Fitting an antibody to a Streptomyces acyl carrier protein

This site on a Streptomyces acyl carrier protein posed a mixed chemical problem. Aspartates and glutamates, which are costly to pull out of water, lay beside exposed methionine and isoleucine, and an antibody Fv had to accommodate both. All structures here, and the effect of every change, were computed rather than measured.

Target: MTTATNAERRTQIKGIICDILEIEPSDMTGTSRFKEDHEADSMGAIEILSTLERTYGIDLDQSVLPRLVHLDAVVAVVDQAVADK

Starting antibody: VH: QVQLKESGPGLVAPSQSLSITCTVSGFSLTNYAVHWVRQPPGKGLEWLGVIWKRGSTSYNSALMSRLSINRDNSKSQVFLKLNSLQTDDTAIYYCARDKPKGPHRFDYWGQGTLVTVSA VL: DIQMTQSPASLSASVGETVTITCRASENIYNDLAWYQHKQGKSPQLLVYNANNLAEGVPSRFSGSGSGTQFSLKINSLQPEDFGSYYCQHIYDRPLTFGGGTKLEIK

The two are predicted to dock like this:
Amino acid sequence: MTTATNAERRTQIKGIICDILEIEPSDMTGTSRFKEDHEADSMGAIEILSTLERTYGIDLDQSVLPRLVHLDAVVAVVDQAVADK
Amino acid sequence: QVQLKESGPGLVAPSQSLSITCTVSGFSLTNYAVHWVRQPPGKGLEWLGVIWKRGSTSYNSALMSRLSINRDNSKSQVFLKLNSLQTDDTAIYYCARDKPKGPHRFDYWGQGTLVTVSA
Amino acid sequence: DIQMTQSPASLSASVGETVTITCRASENIYNDLAWYQHKQGKSPQLLVYNANNLAEGVPSRFSGSGSGTQFSLKINSLQPEDFGSYYCQHIYDRPLTFGGGTKLEIK
């Protein structure tokens, strides 16, 4: 398990999200919205949550799902969860 | 061309473990999620869990203490394991493919396999 | 867990009639709802996804509507092959709960 800087973690998270949602990385910004801008649905957010839990060894309460609306929001959720471990 | 087929034990005793294999063809498990759903006799459908294309899993919280889903991508197989069986685990068990892009939906289902839990 | 309340639990109708099946979610699920047809001895088949999109190959006599917590499946001009069970399912949150089902029987 590698320790990553915040910038490295954000890059990893972006790669994971783009793979799950099948988005070209150059099309995703920190604030482009998964549902409205990239055709995602709620099941996409469920997969993202599950994958990030496994990748970073963290627990993410399902109540965070409505917050997983763009990259920056996901990064904030993961950063907080990593800090709380 | 896309096919899913469940294979299970038929009859299992209470307190034992259930193992069911979903064998898929016409697609790669690394590109699609596979869900498990069951239907007890005379009752409705119950979602059990999913293995996502990247290998992580999500489970129905009512069953997650007894349930695990794994896969072998090289054999095109997904495995369901359910421990500490009770008679109300009797059901037809289905696996279903989840379309990966756009609105998710269970577009292909296996034919189902009946598992009876009886002493 | 999000509960999906389907009504009616059973329904008798004649060929040629129009029927409506309803599904209520215990909380807002936006448009994250699917409808399935399940005939005895067969696997379930997708009818509607995203609340109102017909799945490929589904006859246009089927239609889905609704959003938020209230949803309907309407079947116009029932055909003999339409008798069976119908389930709604949300895909908003874990678990991906199905409704209790509606058995549609020939009168």
């Amino acid at each position: 398990m590698t320790t990553a800087t915040n910038a490295e973690r954000r890059t990893q998270i972006k790669g994971i999200i783009c793979d799950i949602l099948e988005i070209e990385p150059s099309d995703m910004t920190g604030t482009s919205r998964f549902k409205e801008d990239h055709e995602a649905d709620s099941m996409g957010a469920i997969e993202i949550l599950s994958t990030l839990e496994r990748t970073y060894g963290i627990d993410l309460d399902q109540s965070v799902l409505p917050r997983l609306v763009h990259l920056d929001a996901v990064v904030a959720v993961v950063d907080q969860a990593v800090a709380d471990k | 061309q896309v096919q899913l087929k469940e294979s299970g034990p038929g009859l299992v005793a209470p307190s034992q473990s259930l193992s069911i294999t979903c064998t898929v063809s016409g697609f790669s498990l690394t590109n699609y999620a596979v869900h498990w759903v069951r239907q007890p006799p005379g009752k409705g459908l119950e979602w059990l869990g999913v293995i996502w294309k990247r290998g992580s899993t999500s489970y129905n919280s009512a069953l997650m203490s007894r349930l695990s889903i794994n896969r072998d991508n090289s054999k095109s197989q997904v495995f369901l394991k359910l421990n500490s069986l009770q008679t109300d685990d009797t059901a037809i068990y289905y696996c279903a493919r989840d379309k990966p892009k756009g609105p998710h939906r269970f577009d292909y289902w296996g034919q189902g396999t009946l598992v009876t839990v009886s002493a | 867990d999000i509960q999906m309340t389907q009504s009616p639990a059973s329904l008798s109708a004649s060929v040629g009639e129009t029927v409506t099946i309803t599904c209520r979610a215990s909380e807002n699920i936006y448009n994250d709802l699917a409808w399935y047809q399940h005939k005895q001895g067969k696997s379930p088949q997708l009818l509607v996804y995203n609340a109102n999109n017909l799945a490929e190959g589904v006859p246009s006599r089927f239609s889905g509507s609704g959003s938020g917590t209230q949803f309907s499946l309407k079947i116009n001009s029932l055909q003999p092959e339409d008798f069976g069970s119908y389930y709604c399912q949300h895909i908003y949150d874990r678990p991906l709960t199905f409704g209790g089902g509606t058995k549609l029987e020939i009168k």

HC and LC mark the antibody's heavy and light chains, each numbered sequentially. At the start, HC K53 and HC R54 paired with target E22 and D19, respectively. HC W52 lay against target M43, I46 and E47, HC H104 hydrogen-bonded to target D41, and CDR-L3 met target Q62.

In the first step, HC S58L with LC D93V strengthened the predicted association relative to the starting design. In CDR-L3, valine gave up the aspartate's hydrogen bond to target Q62 but rested against both Q62 and L65, plausibly suiting that nonpolar leucine. HC L58 in CDR-H2 only grazed target I46 and S50, as serine had. Neither change was isolated, and both entered the running best.

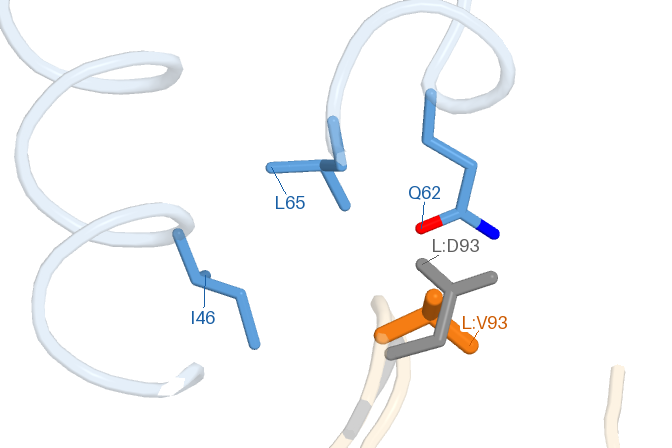
LC D93V near target I46, Q62 and L65, with the old side chain gray, the new one orange and target residues blue. In every panel, a dashed line is a polar contact in that particular model; the discussion ignores those that don't recur across predictions.

The variant with HC P100L/P103Y and LC Y92R was predicted to bind far less tightly than the running best. In CDR-H3, HC P100 had leaned on target E22, while HC P103 and LC Y92 made only glancing contacts. The variant could not be placed reliably, so contacts offered no explanation, though losing two prolines may have loosened the loop.

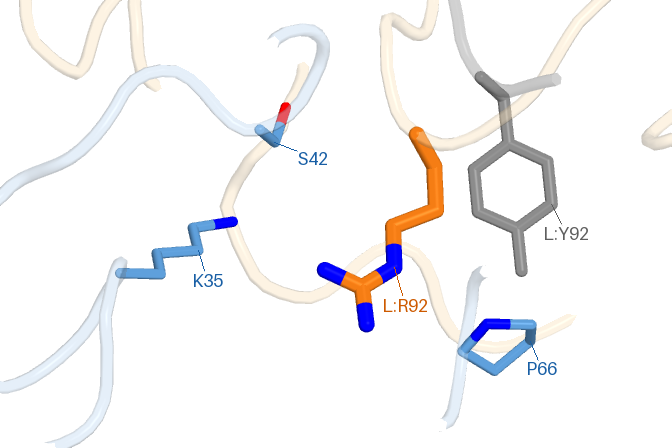
LC Y92R with target K35, S42 and P66.

For HC S56V with LC Y92L, computed affinity increased greatly. In CDR-H2, serine's hydrogen bond to target T51 gave way to valine packing against target S50, T51 and R54, suggesting that the carbon portions of these polar residues suited a small hydrophobe. LC L92 stayed peripheral, like the tyrosine, but may also have contributed. Both changes were carried forward.

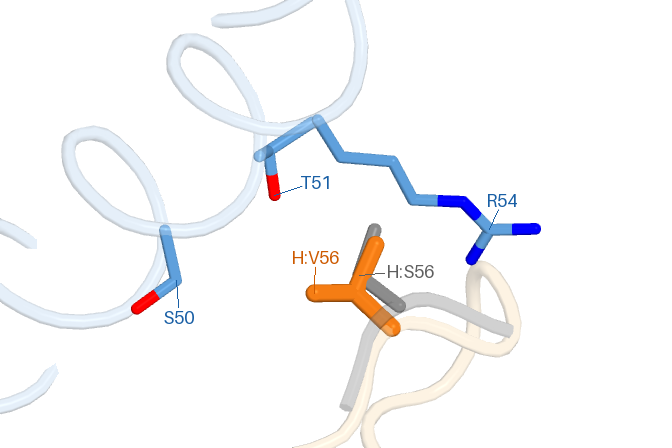
HC S56V beside target S50, T51 and R54.

The next step introduced HC R54K/P103N, and modelled affinity fell. Lysine kept the salt bridge to target D19 but lacked arginine's packing on target D19 and I20, so charge alone may have been insufficient. HC N103 only brushed target D41, while neighbouring HC H104 lost a hydrogen bond to that residue.

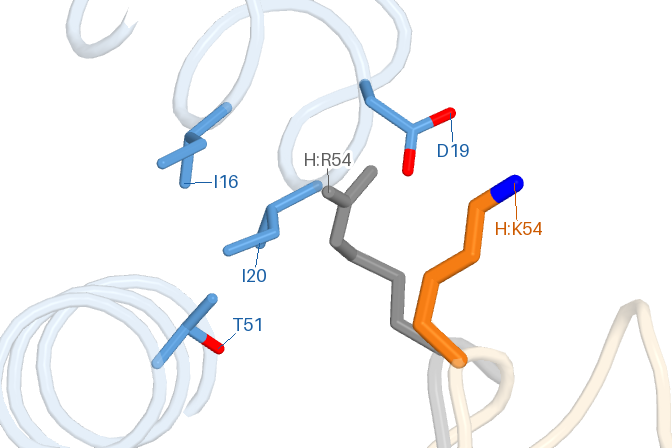
HC R54K among target I16, D19, I20 and T51.

When HC K53D/V56L was applied, predicted binding weakened. The lysine had paired with target E22 and hydrogen-bonded to the backbone of target D19. Aspartate lost both interactions and sat near target E47, where repulsion was likely. HC L56 touched the same residues as valine, leaving the charge reversal the likelier cause.

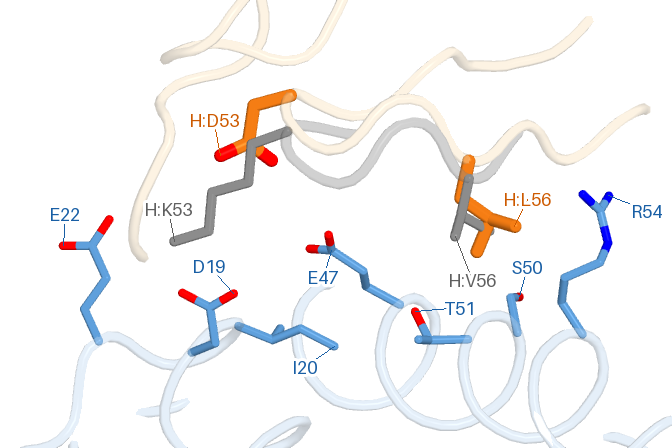
HC K53D/V56L with target D19, E22, E47, S50, T51 and R54.

With HC R54S/V56S and LC V93D, the design ranked far below the running best in expected affinity. Both serines formed hydrogen bonds to target R54, but the salt bridge to target D19 and the packing of HC V56 disappeared, and LC D93 no longer reached target L65. The new bonds apparently could not repay those losses.

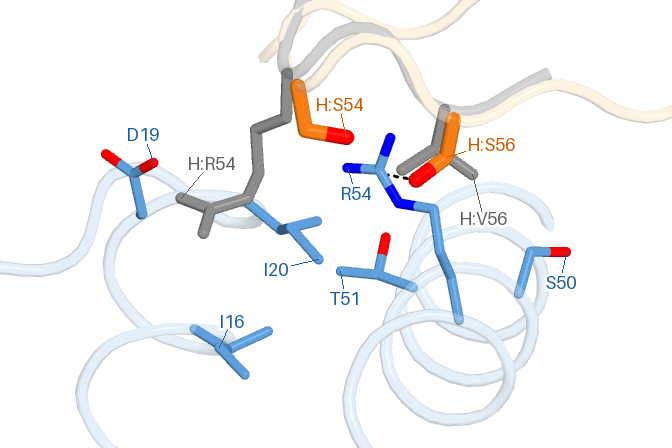
HC R54S/V56S near target D19, I20, S50, T51 and R54.

Relative to the running best, HC H104F with LC L92K weakened the modelled association. The CDR-H3 histidine had made backbone and side-chain hydrogen bonds with target D41 and touched target M43. Phenylalanine, whose ring lacks polar atoms, held no lasting contact. LC K92 remained at the margin, so the loss probably came from the heavy chain.

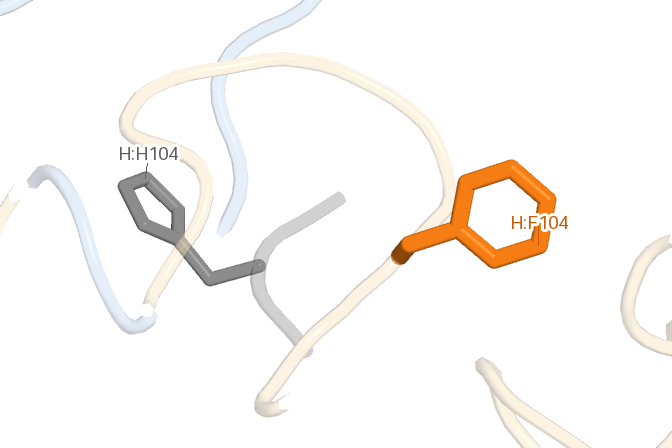
HC H104F, with the old binder laid onto the new pose and no target residue near enough to draw.

The variant with HC G102A/F106M and LC R94T was predicted to bind more tightly and became the running best. In CDR-H3, alanine settled against target A40 and D41, where glycine had only skimmed the loop, so its methyl may have filled a small gap. LC T94 kept the hydrogen bonds to target Q62 while giving up arginine's salt bridge to target E53. HC M106, like the phenylalanine, had no stable contact. Elsewhere, HC W52 gained a hydrogen bond to target S50 and HC K53 one to the backbone of target I20, while LC V93 eased away. Credit could not be divided among the changes.

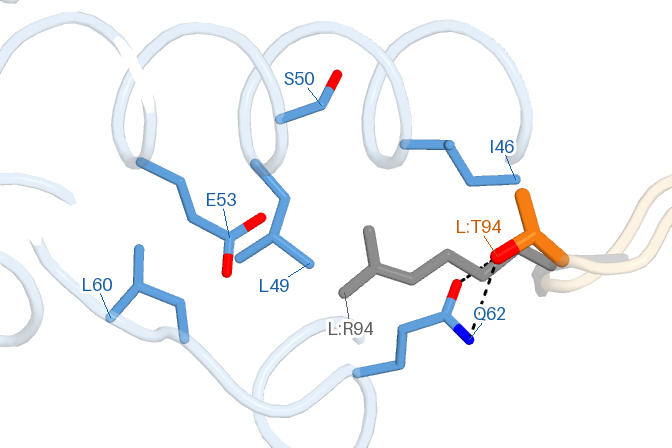
LC R94T with target I46, S50, E53 and Q62.

The binder was next modified by HC W52N/K101M, and its computed affinity fell sharply. The tryptophan had spanned target M43, I46 and E47, a stretch of helix that asparagine was probably too small to cover. Methionine also removed the positive charge of HC K101, which had rested on target E22. No dependable arrangement emerged to show new contacts.

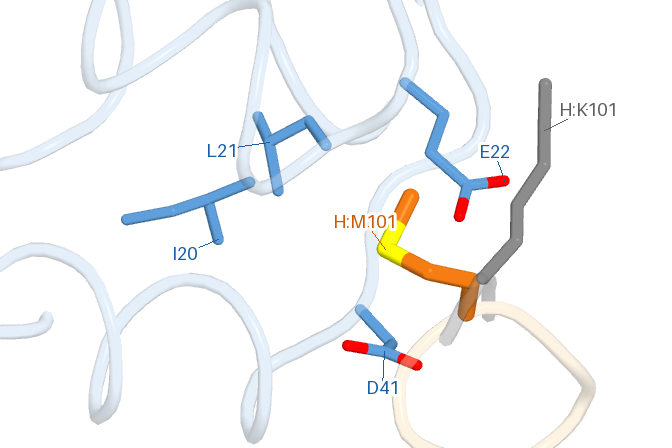
HC K101M near target I20, L21, E22 and D41.

The HC R54T/P100K/A102R variant's predicted affinity decreased. HC K100 gained a salt bridge to target E22, where proline had simply packed, but HC T54 lost the one to target D19. HC R102 lost alanine's fit against target A40 and D41 and found no steady partner. Even on an acidic surface, the placement of positive charge seemed to matter more than its amount.

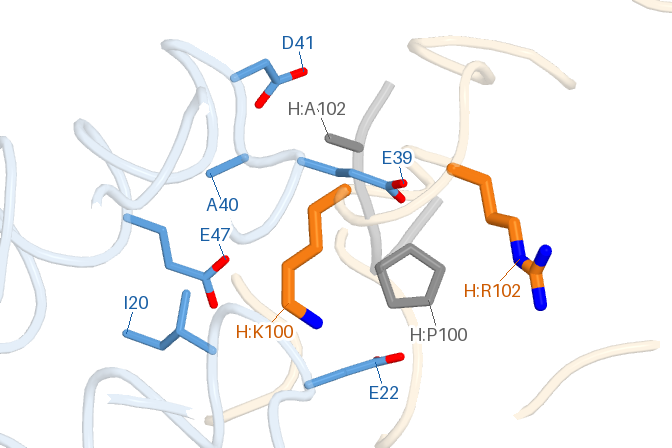
HC P100K/A102R with target E22, E39, A40 and D41.

When HC A102V/H104Y and LC V93A were applied, modelled binding weakened. Tyrosine, like phenylalanine earlier, kept none of histidine's contacts with target D41 and M43. HC V102 left target A40 and D41 and merely grazed target E39, perhaps because it was too bulky. LC A93 made the same faint contacts as valine.

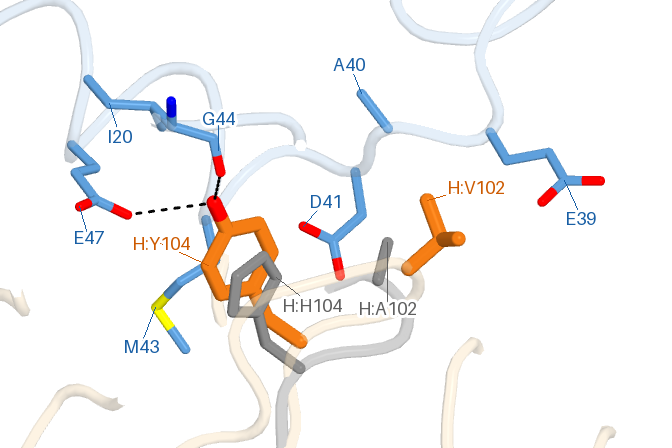
HC A102V/H104Y near target E39, A40, D41 and M43.

With HC W52V/K53I, the design ranked far below the running best in predicted affinity. Valine retained only target E47 from tryptophan's broad footprint. Isoleucine also turned to E47, abandoning lysine's bonds to target D19, I20 and E22, and CDR-H3 lost its packing on E22. New contacts nearby evidently did not replace the large ring and the charge.

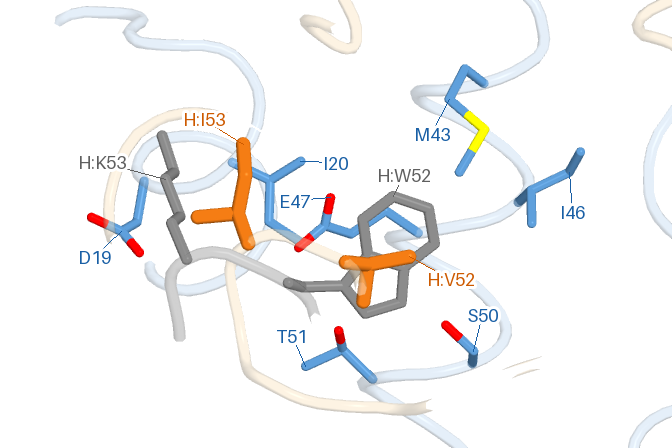
HC W52V/K53I among target D19, I20, M43, I46 and E47.

Relative to the running best, LC L92Y/V93D greatly weakened the computed association. These changes restored two starting residues, with tyrosine now against target P66 and aspartate against target Q62, while HC A102 lost its packing on target D41. Leucine and valine had touched the target only lightly, so contacts explained little of the drop. The result nevertheless supported the aliphatic pair, without separating its members.

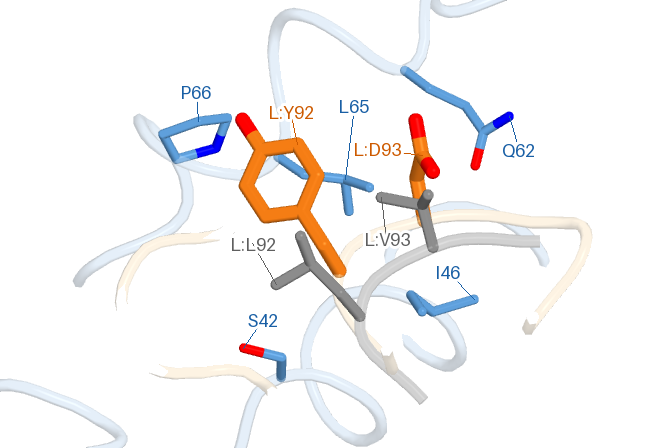
LC L92Y/V93D beside target Q62, L65 and P66.

The variant with HC K53H/K101F and LC L96Y was expected to bind far less tightly, and it sat differently on the target. HC H53 and HC F101 left target E22 for the region around target D37. In CDR-L3, leucine had pressed on target M43, whereas tyrosine only brushed target R33. Losing both lysines, or crowding the methionine, may have displaced the antibody.

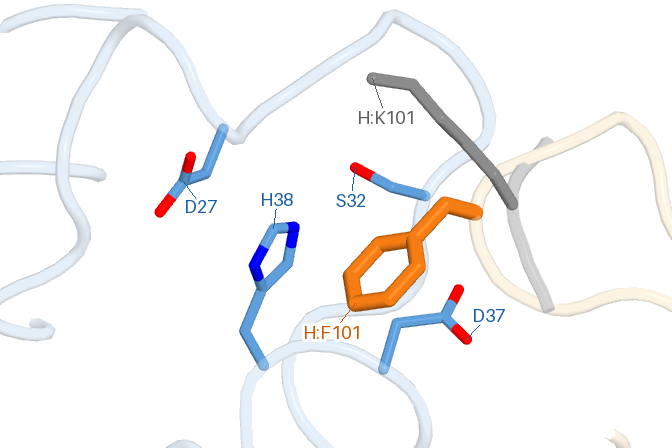
HC K101F with target D27, S32, D37 and H38, the old binder laid onto the new pose.

For HC K53Y/A102R with LC D32Q, predicted affinity decreased steeply. The changes removed the lysine paired with target E22, the alanine against target A40 and D41, and the CDR-L1 aspartate that hydrogen-bonded to target S42. Any of these could have mattered, and the modelled complex was too uncertain to reveal new contacts.

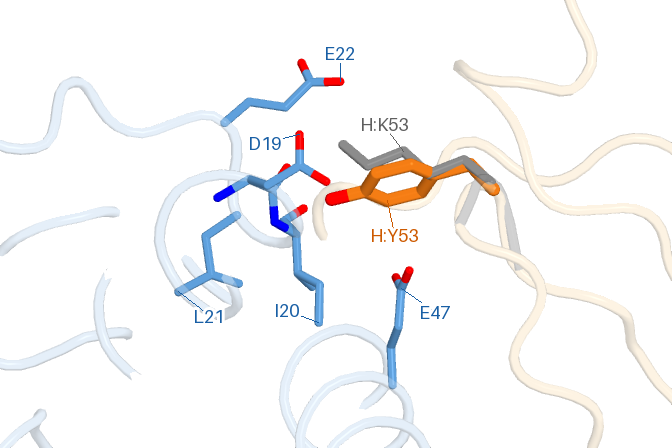
HC K53Y near target D19, I20, E22 and E47, the variant laid onto the earlier design's pose.

Through HC W52K/R54Y/H104M, computed affinity fell far below that of the running best. This step replaced the ring on the target helix, the arginine paired with target D19 and the histidine bonded to target D41. No trustworthy placement was found, plausibly because several anchors went at once.

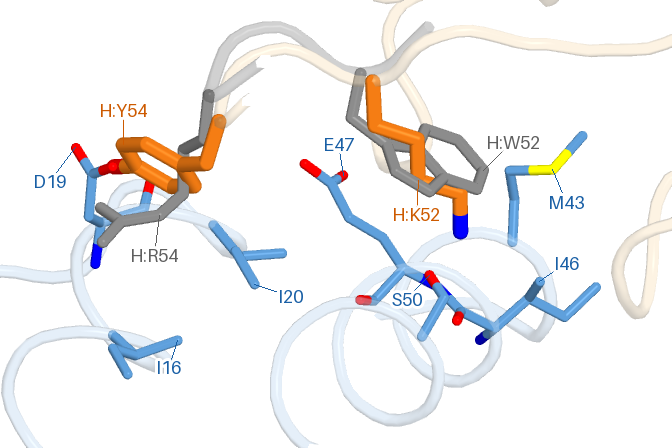
HC W52K/R54Y with target D19, I20, M43, I46 and E47, the variant laid onto the earlier design's pose.

The best design overall carried HC S56V/S58L/G102A/F106M and LC Y92L/D93V/R94T. Its interface was modelled with confidence, and it was predicted to bind far better than the start.

Final antibody: VH: QVQLKESGPGLVAPSQSLSITCTVSGFSLTNYAVHWVRQPPGKGLEWLGVIWKRGVTLYNSALMSRLSINRDNSKSQVFLKLNSLQTDDTAIYYCARDKPKAPHRMDYWGQGTLVTVSA VL: DIQMTQSPASLSASVGETVTITCRASENIYNDLAWYQHKQGKSPQLLVYNANNLAEGVPSRFSGSGSGTQFSLKINSLQPEDFGSYYCQHILVTPLTFGGGTKLEIK

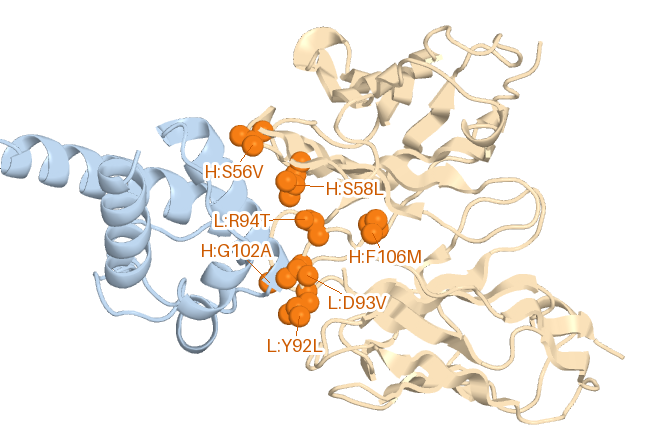
The whole final complex, with the target pale blue, the binder pale orange and side chains that differ from the start as orange spheres.

For this target, the predictions favored precisely placed partners for the acids: lysine at HC 53 for target E22, arginine at HC 54 for target D19 and histidine at HC 104 for target D41. They favored tryptophan at HC 52 across the helix, with HC H35, LC I91 and LC L96 also surrounding target M43. Around this core, modest aliphatic side chains did best, namely valine at HC 56, alanine at HC 102, and leucine and valine at LC 92 and 93, while threonine at LC 94 sufficed to hydrogen-bond to target Q62. Because changes came in groups, each preference was an inference. The predictions disfavored designs that shrank HC W52, replaced the basic pair in CDR-H2, put bulk at HC 102, swapped HC H104 for a larger ring or returned aspartate to LC 93.